# Designing a minibinder against a Deinococcus GIY-YIG nuclease family protein

A phenylalanine ring projects from a helix of the target, a GIY-YIG nuclease family protein from Deinococcus, with an arginine and an asparagine about a turn away. The binder that faces it has 68 residues and three helices. All structures and changes in binding described here are a model's predictions, not experimental observations.

Target sequence: MTQTQPRVYKNFTPRMGVYVLRCPASDLTLLDLSPHVEGGVNRVRFQLDAGVYPDKDIQRRWTASGPDAFELEVLDELAYDPSKPADHDYSDELTELESLHRERLSLEPRPRNARGLR

Starting binder: SKYLSEKEVKEMAKLIKSAVRKYKEKNKDKDAKRELFKVLDSIENMLERRGLNPDDFWDQIIEYFKEQ

Backbone model:
């Protein structure tokens, strides 16, 4: 049963979009999408710094090379559509935006049902 | 509600902080690491069951930690 209340977080509307983890020295580029993209970046940074990121290979790389070897940041934003209701589910639009960046960056499509940075 | 109350954020932040502290205090012991992962996974699963975006939670929790 879906709630229809507007998404409001601490007096602002979250930025939504695509974020990226890059390690230029190892040619690593992983993308993720989020309806609260700054929260996604903050979660990943917190987990990596604490040593508890779920992907052990990524965690190992972060720990061995240090945060300064990586770029973890918002890559692109999806604008809110004023013709849509405030509680519109942007999942399809976000998926399409991430897919366009994957094509532009010559990355594999996101694996079906995969969560997180890929 | 489509977001977490401040009380809920504080309670979950305390659970995470305690688990992280134990992990670090025990020289990153394997069992303490497993418990930290269980806490994080349990929180995210509960948020998903409530229809809440976990990324909203992490932005709220990071702001709470700035007070520390």

Each step edits the reference, meaning the best design so far, and is judged against it. The starting binder is the first reference.

1. What does D59E do in the binder's third helix? The design ranks lower. Asp59 rests against the target's Tyr9, whereas the glutamate variant cannot be placed on the target with confidence. The charge is unchanged, so the extra length may be the difficulty. Asp59 stays.

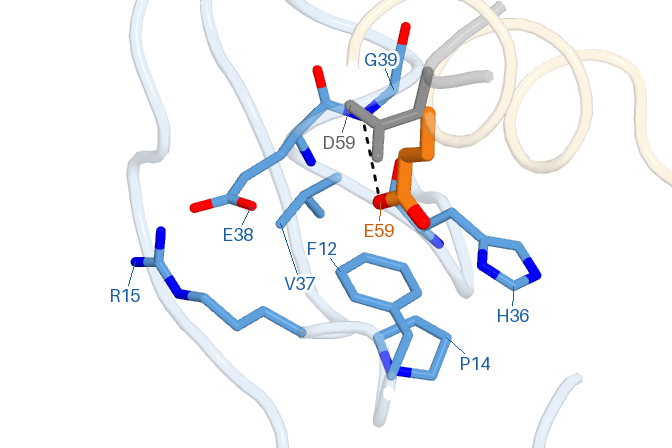
D59E near the target's Phe12, His36 and Glu38, with the old side chain gray, the new one orange and target residues blue. Throughout, dashed lines are the polar contacts of just the one model drawn; the text goes by what most predictions agree on, which may be fewer bonds.

2. How does L40K+E63M+F65M compare? It ranks about level, and the reference stands. In the second helix, Leu40 only grazes the target's Gln47 and Val52; Lys40 lies against Gln47, and in the shifted pose the binder's Glu44 hydrogen-bonds to that glutamine. Position 63 has no lasting contact either way. Met65 takes over from Phe65 against the target's Phe46, suggesting that a nonpolar chain can stand in for the ring.

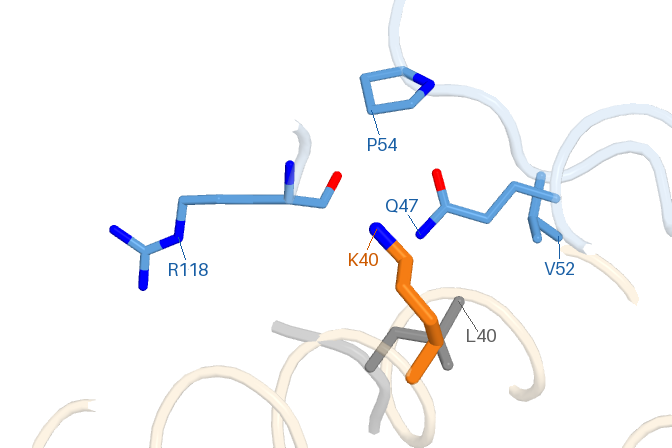
L40K with the target's Gln47, Val52 and Arg118.

3. What follows from W58E in the third helix? A weaker binder is expected, and the edit is dropped. Trp58 lies against the target's Arg43 and Phe46, but Glu58 yields no reliable pose. Although glutamate could in principle pair with arginine, it probably cannot replace the broad surface that an aromatic ring offers both residues.

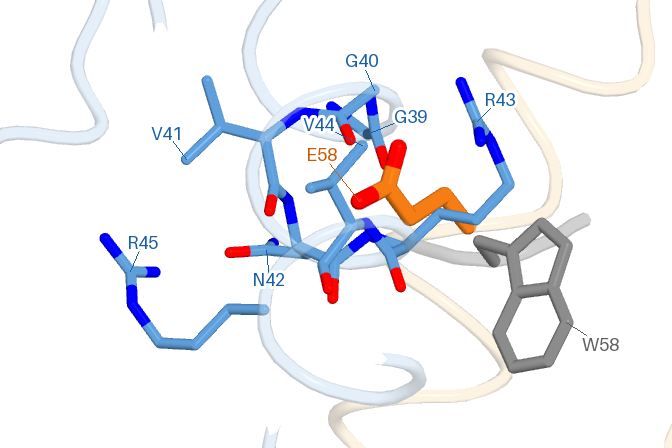
W58E laid onto the earlier pose, near the target's Gly39, Asn42 and Arg43.

4. What about W58Y? This design ranks higher and becomes the reference. Tyr58 meets the same target residues as tryptophan, Arg43 and Phe46, while the pose shifts. An aromatic face suits both the flat, charged end of arginine and another ring. The unchanged partners leave the gain unexplained, though the smaller ring may let the helix settle better.

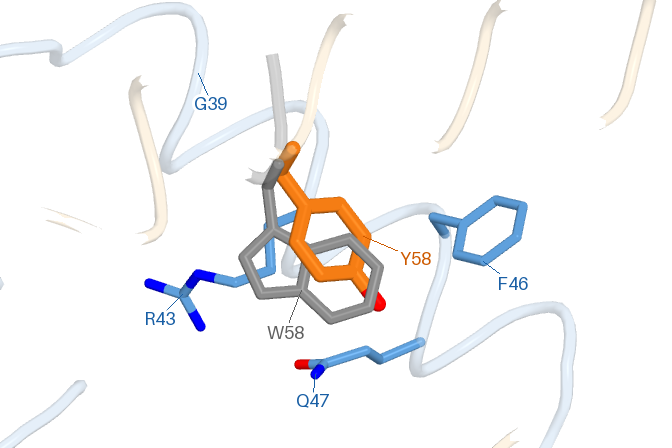
W58Y with the target's Gly39, Arg43, Phe46 and Gln47.

5. How does K28Y, in the loop after the binder's first helix, fare? It ranks lower and is set aside. Lys28 has no persistent contact with the target, yet the tyrosine variant has no trustworthy placement. The contacts do not account for this result.

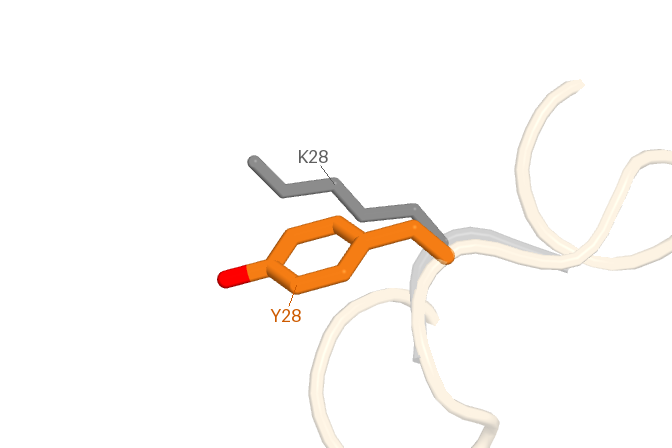
K28Y laid onto the earlier pose, with no target residue close enough to draw.

6. What is the effect of F65Y near the end of the third helix? The variant is expected to be a much weaker binder, so Phe65 remains. Phenylalanine sits against the target's Phe46, and with tyrosine the predicted pose becomes uncertain. The only addition is a hydroxyl, which may crowd this nonpolar contact or lack a hydrogen-bond partner there.

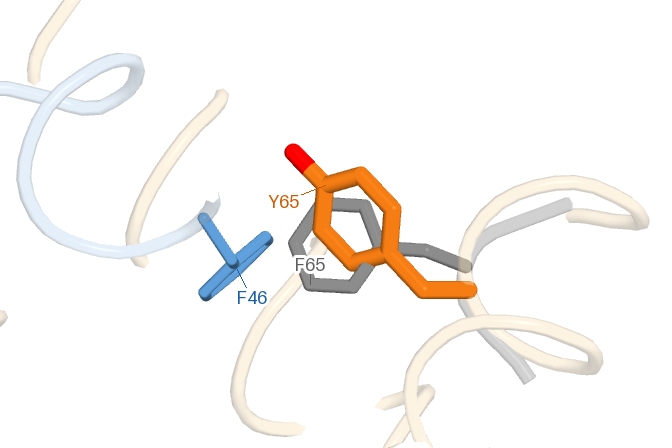
F65Y beside the target's Phe46.

7. Where does Y3L+G51L+Y58M land? It ranks far lower, with no dependable pose, and is discarded. In the reference, Tyr3 near the binder's N-terminus touches the target's Arg7, the loop residue Gly51 makes no regular contact, and Tyr58 covers the target's Arg43 and Phe46. Losing either ring could matter, as could stiffening a loop by removing glycine; the effects cannot be separated.

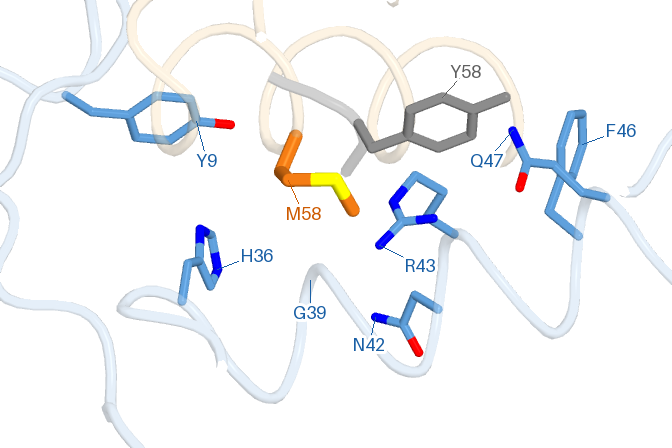
Y58M laid onto the earlier pose, near the target's Asn42, Arg43 and Phe46.

8. What does K38S do in the second helix? The ranking is essentially unchanged, and Lys38 is retained. The pose shifts, but neither lysine nor serine keeps in touch with the target. This position appears to contribute little to the interface.

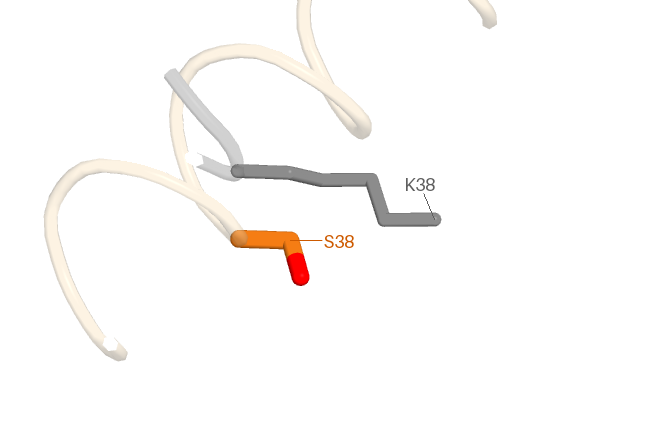
K38S, with no target residue near enough to be drawn.

9. How does K33R+D56T+I62L compare? A far weaker binder is predicted, and none of the edits is kept. Beforehand, Lys33 in the second helix lies against the target's Val52. In the third, Asp56 touches and hydrogen-bonds to the target's His36, while Ile62 meets its Asn42 and Phe46. The variant has no convincing pose. Threonine drops the carboxylate that suits histidine, but the two milder swaps could also contribute.

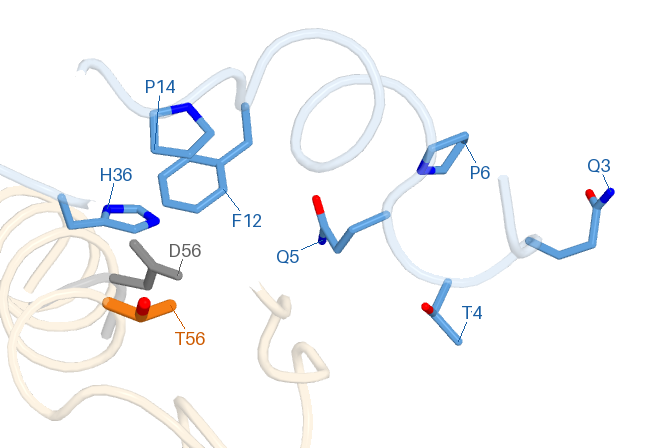
D56T near the target's Phe12, Pro14 and His36.

10. What comes of S1L+D55T+D59T? The design ranks lower and is not adopted. Position 1 stays out of steady contact. Asp55, early in the third helix, has a salt bridge to the target's Arg43, a hydrogen bond to Ser34, a backbone hydrogen bond with His36 and close contact with Gly39 and Gly40. Thr55 trades these for packing and a backbone hydrogen bond at the target's Asn42. Thr59 merely brushes Asn42, to which Asp59 hydrogen-bonds in the reference. As the pose moves, the first helix gains contacts around the target's Ala50 and Val52, but the binder's Asp56 leaves His36 and its Glu48 loses a salt bridge to Arg115. The lost polar network plausibly outweighs the gains.

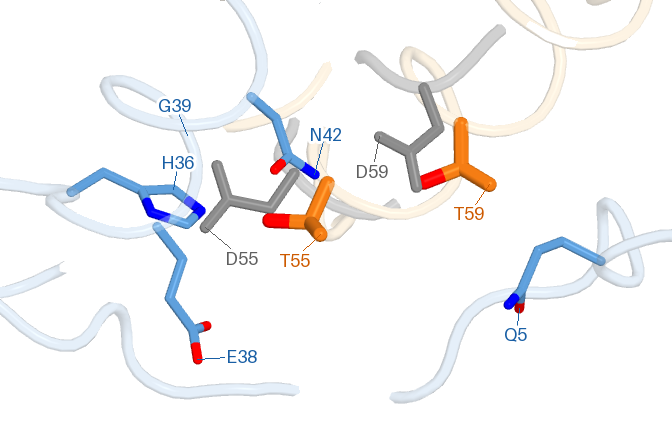
D55T+D59T with the old binder laid onto the new pose, near the target's His36, Gly39 and Asn42.

11. And D55S+Y58R+F65P, all in the third helix? This combination ranks much lower and is dropped; its placement is unresolved. Serine cannot reproduce Asp55's salt bridge to the target's Arg43, and Arg58 puts a like charge where tyrosine lay against that arginine. Proline replaces a partner of the target's Phe46 and tends to break helices. Any of these could be responsible.

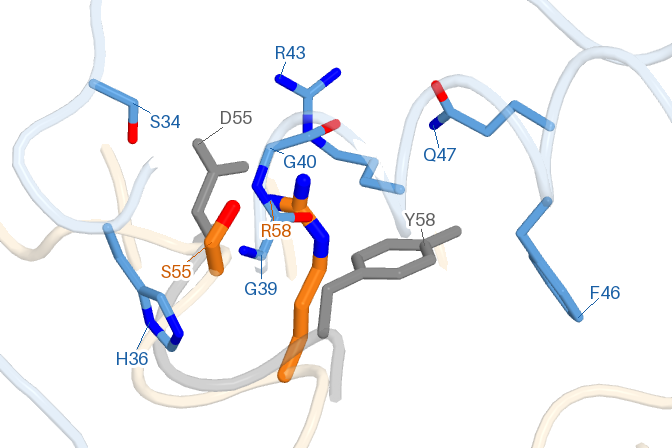
D55S+Y58R laid onto the earlier pose, near the target's Ser34, Arg43 and Phe46.

12. How does S5Q+D55I+Y58Q fare? It is expected to be a much weaker binder, and the reference holds. No credible pose emerges. Ser5, in the opening loop, has no stable contact to lose. Isoleucine offers neither charge for the target's Arg43 nor a side-chain hydrogen bond for Ser34, and glutamine removes the ring beside Arg43 and Phe46. These two edits are the likelier causes, though neither is isolated.

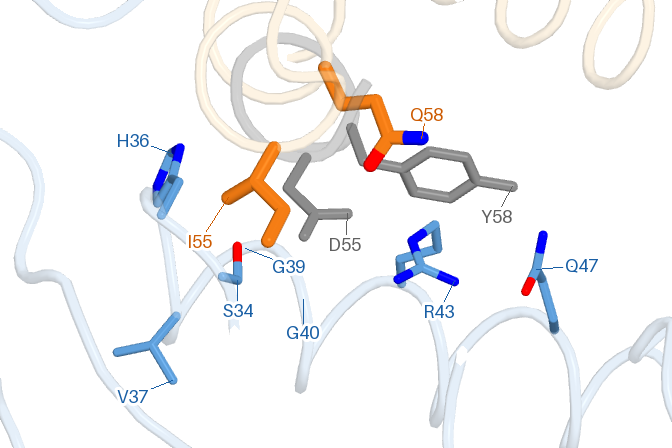
D55I+Y58Q laid onto the earlier pose, near the target's Ser34, Gly39, Gly40 and Arg43.

13. What happens with N53S+I62A+F65L? The design ranks higher, and all three edits enter the reference. Ser53, in the loop before the third helix, gives up asparagine's contact with the target's Pro35. Ala62 still touches the target's Asn42 but no longer Phe46, while Leu65 keeps a nonpolar contact with Phe46. In the shifted pose, the binder's Val20 reaches Phe46, its Tyr3 meets Tyr9, and its Lys24 hydrogen-bonds to the backbone of Asp49. The binder's Glu48 and Asp59 lose their bonds to Arg115 and Asn42, respectively. Smaller side chains may let the first helix approach, but no single edit can be credited.

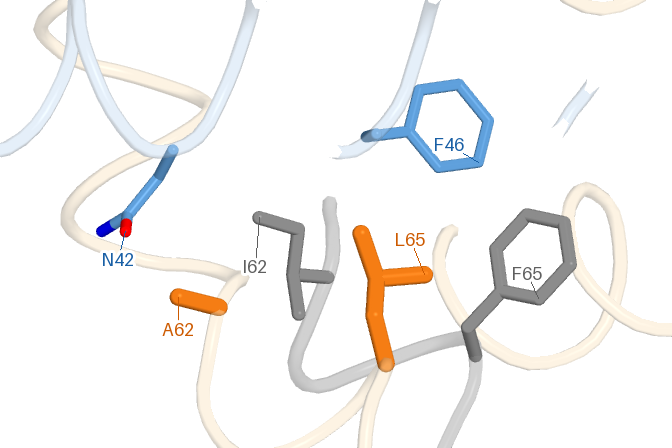
I62A+F65L with the target's Asn42 and Phe46.

14. What does K24Y do in the first helix? It ranks far lower, so Lys24 stays. Lysine hydrogen-bonds to the backbone of the target's Asp49, and the tyrosine variant lacks a well-defined pose. A flexible chain tipped with an amine suits a backbone carbonyl near a helix end; a rigid ring probably cannot reach it in the same way.

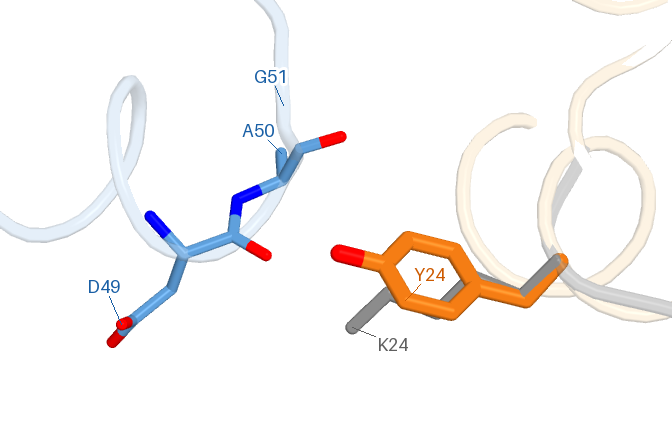
K24Y laid onto the earlier pose, near the target's Asp49, Ala50 and Gly51.

15. What is the result of P54E at the start of the third helix? A stronger binder is expected, and this becomes the reference. Pro54 scarcely reaches the target's Arg43, whereas Glu54 lies against it. The binder's Asp55 also gains a salt bridge to the target's Arg118. Glutamate makes no salt bridge itself, but its reach and negative charge plausibly suit this arginine-rich spot.

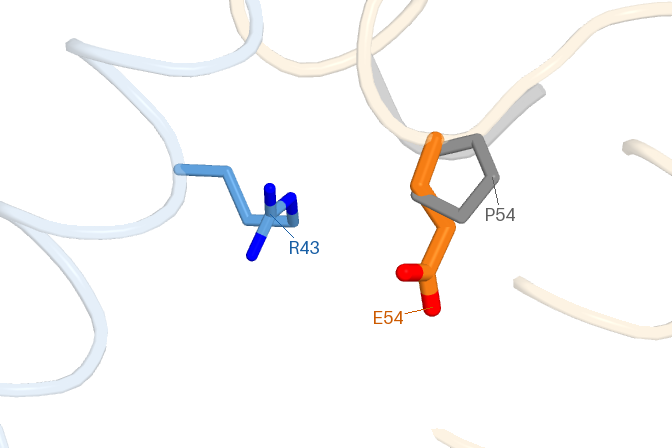
P54E beside the target's Arg43.

16. How does V9L+E25R+D56Q compare? It ranks lower and is left behind. In the first helix, Leu9 gains a contact with the target's Tyr9 that valine lacks, while position 25 stays clear of the target. Gln56 touches the target's His36 without aspartate's hydrogen bond. The pose shifts: the binder's Tyr3 meets Arg7 and Val8, and its Glu6 pairs with Lys10, but its Val20 and Lys24 leave Ala50, and Lys24 loses its bond to Asp49. The new contacts apparently do not make up for those lost.

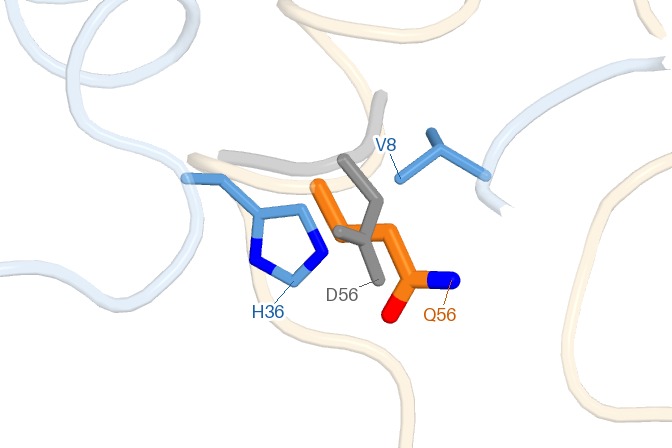
D56Q with the target's Val8 and His36.

17. What does D55E do? The variant is expected to be a far weaker binder, and Asp55 is kept. Glu55 retains the hydrogen bond to the target's Ser34 and the contact with Gly39, and both it and the binder's Asp56 lean on His36. However, the Gly40 contact and the salt bridges to Arg43 and Arg118 disappear. The longer chain seems to misplace the carboxylate, so charge alone is not enough.

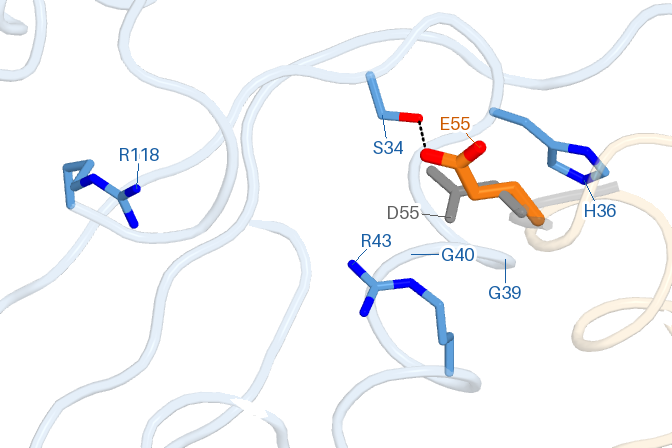
D55E among the target's Ser34, His36, Gly39, Gly40, Arg43 and Arg118.

18. What about D56Q alone? It ranks lower, leaving the reference unchanged. Glutamine again touches the target's His36 without hydrogen-bonding to it. The shifted pose brings the binder's Leu40, Tyr58 and Asp59 against Val52, Gly39 and Phe12, respectively, but the first helix loses the same contacts with Asp49 and Ala50 as in step 16. This edit is sufficient for those losses, suggesting that Asp56 helps orient the whole binder.

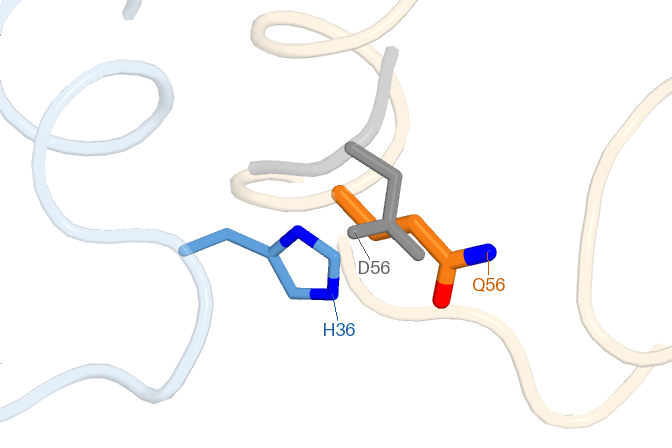
D56Q beside the target's His36.

The best design is the reference from step 15, carrying N53S+P54E+W58Y+I62A+F65L. It ranks far higher than the starting binder, and its interface is predicted with confidence.

Final binder: SKYLSEKEVKEMAKLIKSAVRKYKEKNKDKDAKRELFKVLDSIENMLERRGLSEDDFYDQIAEYLKEQ

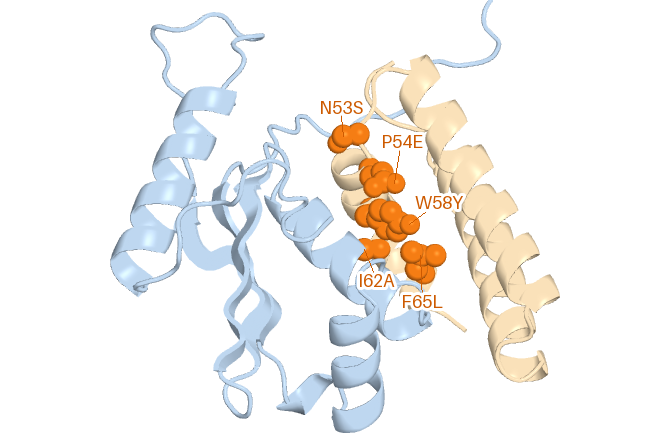
The final complex, with the target pale blue, the binder pale orange and side chains that differ from the start as orange spheres.

The predictions favor a nonpolar surround for the target's Phe46, supplied by the binder's Ile16, Val20, Leu40 and Leu65, with Phe37 against the target's Val52 nearby. Binder position 58 does best with an aromatic ring spanning the target's Asn42, Arg43 and Phe46, tyrosine ranking above tryptophan. Alanine at 62 and leucine at 65 are favored as part of a set with Ser53.

On the polar side, the predictions favor aspartate at binder position 55 for the target's Ser34, Arg43 and Arg118, with Glu54 alongside. Asp56 and Asp59 hydrogen-bond to the target's His36, although Asp59 also sits near the like charge of Glu38. The binder's Lys24 holds the far edge through the backbone of the target's Asp49. By these predictions, the changes to avoid are lengthening the aspartates at 55, 56 or 59, removing the ring at 58, and placing tyrosine at 24, 28 or 65.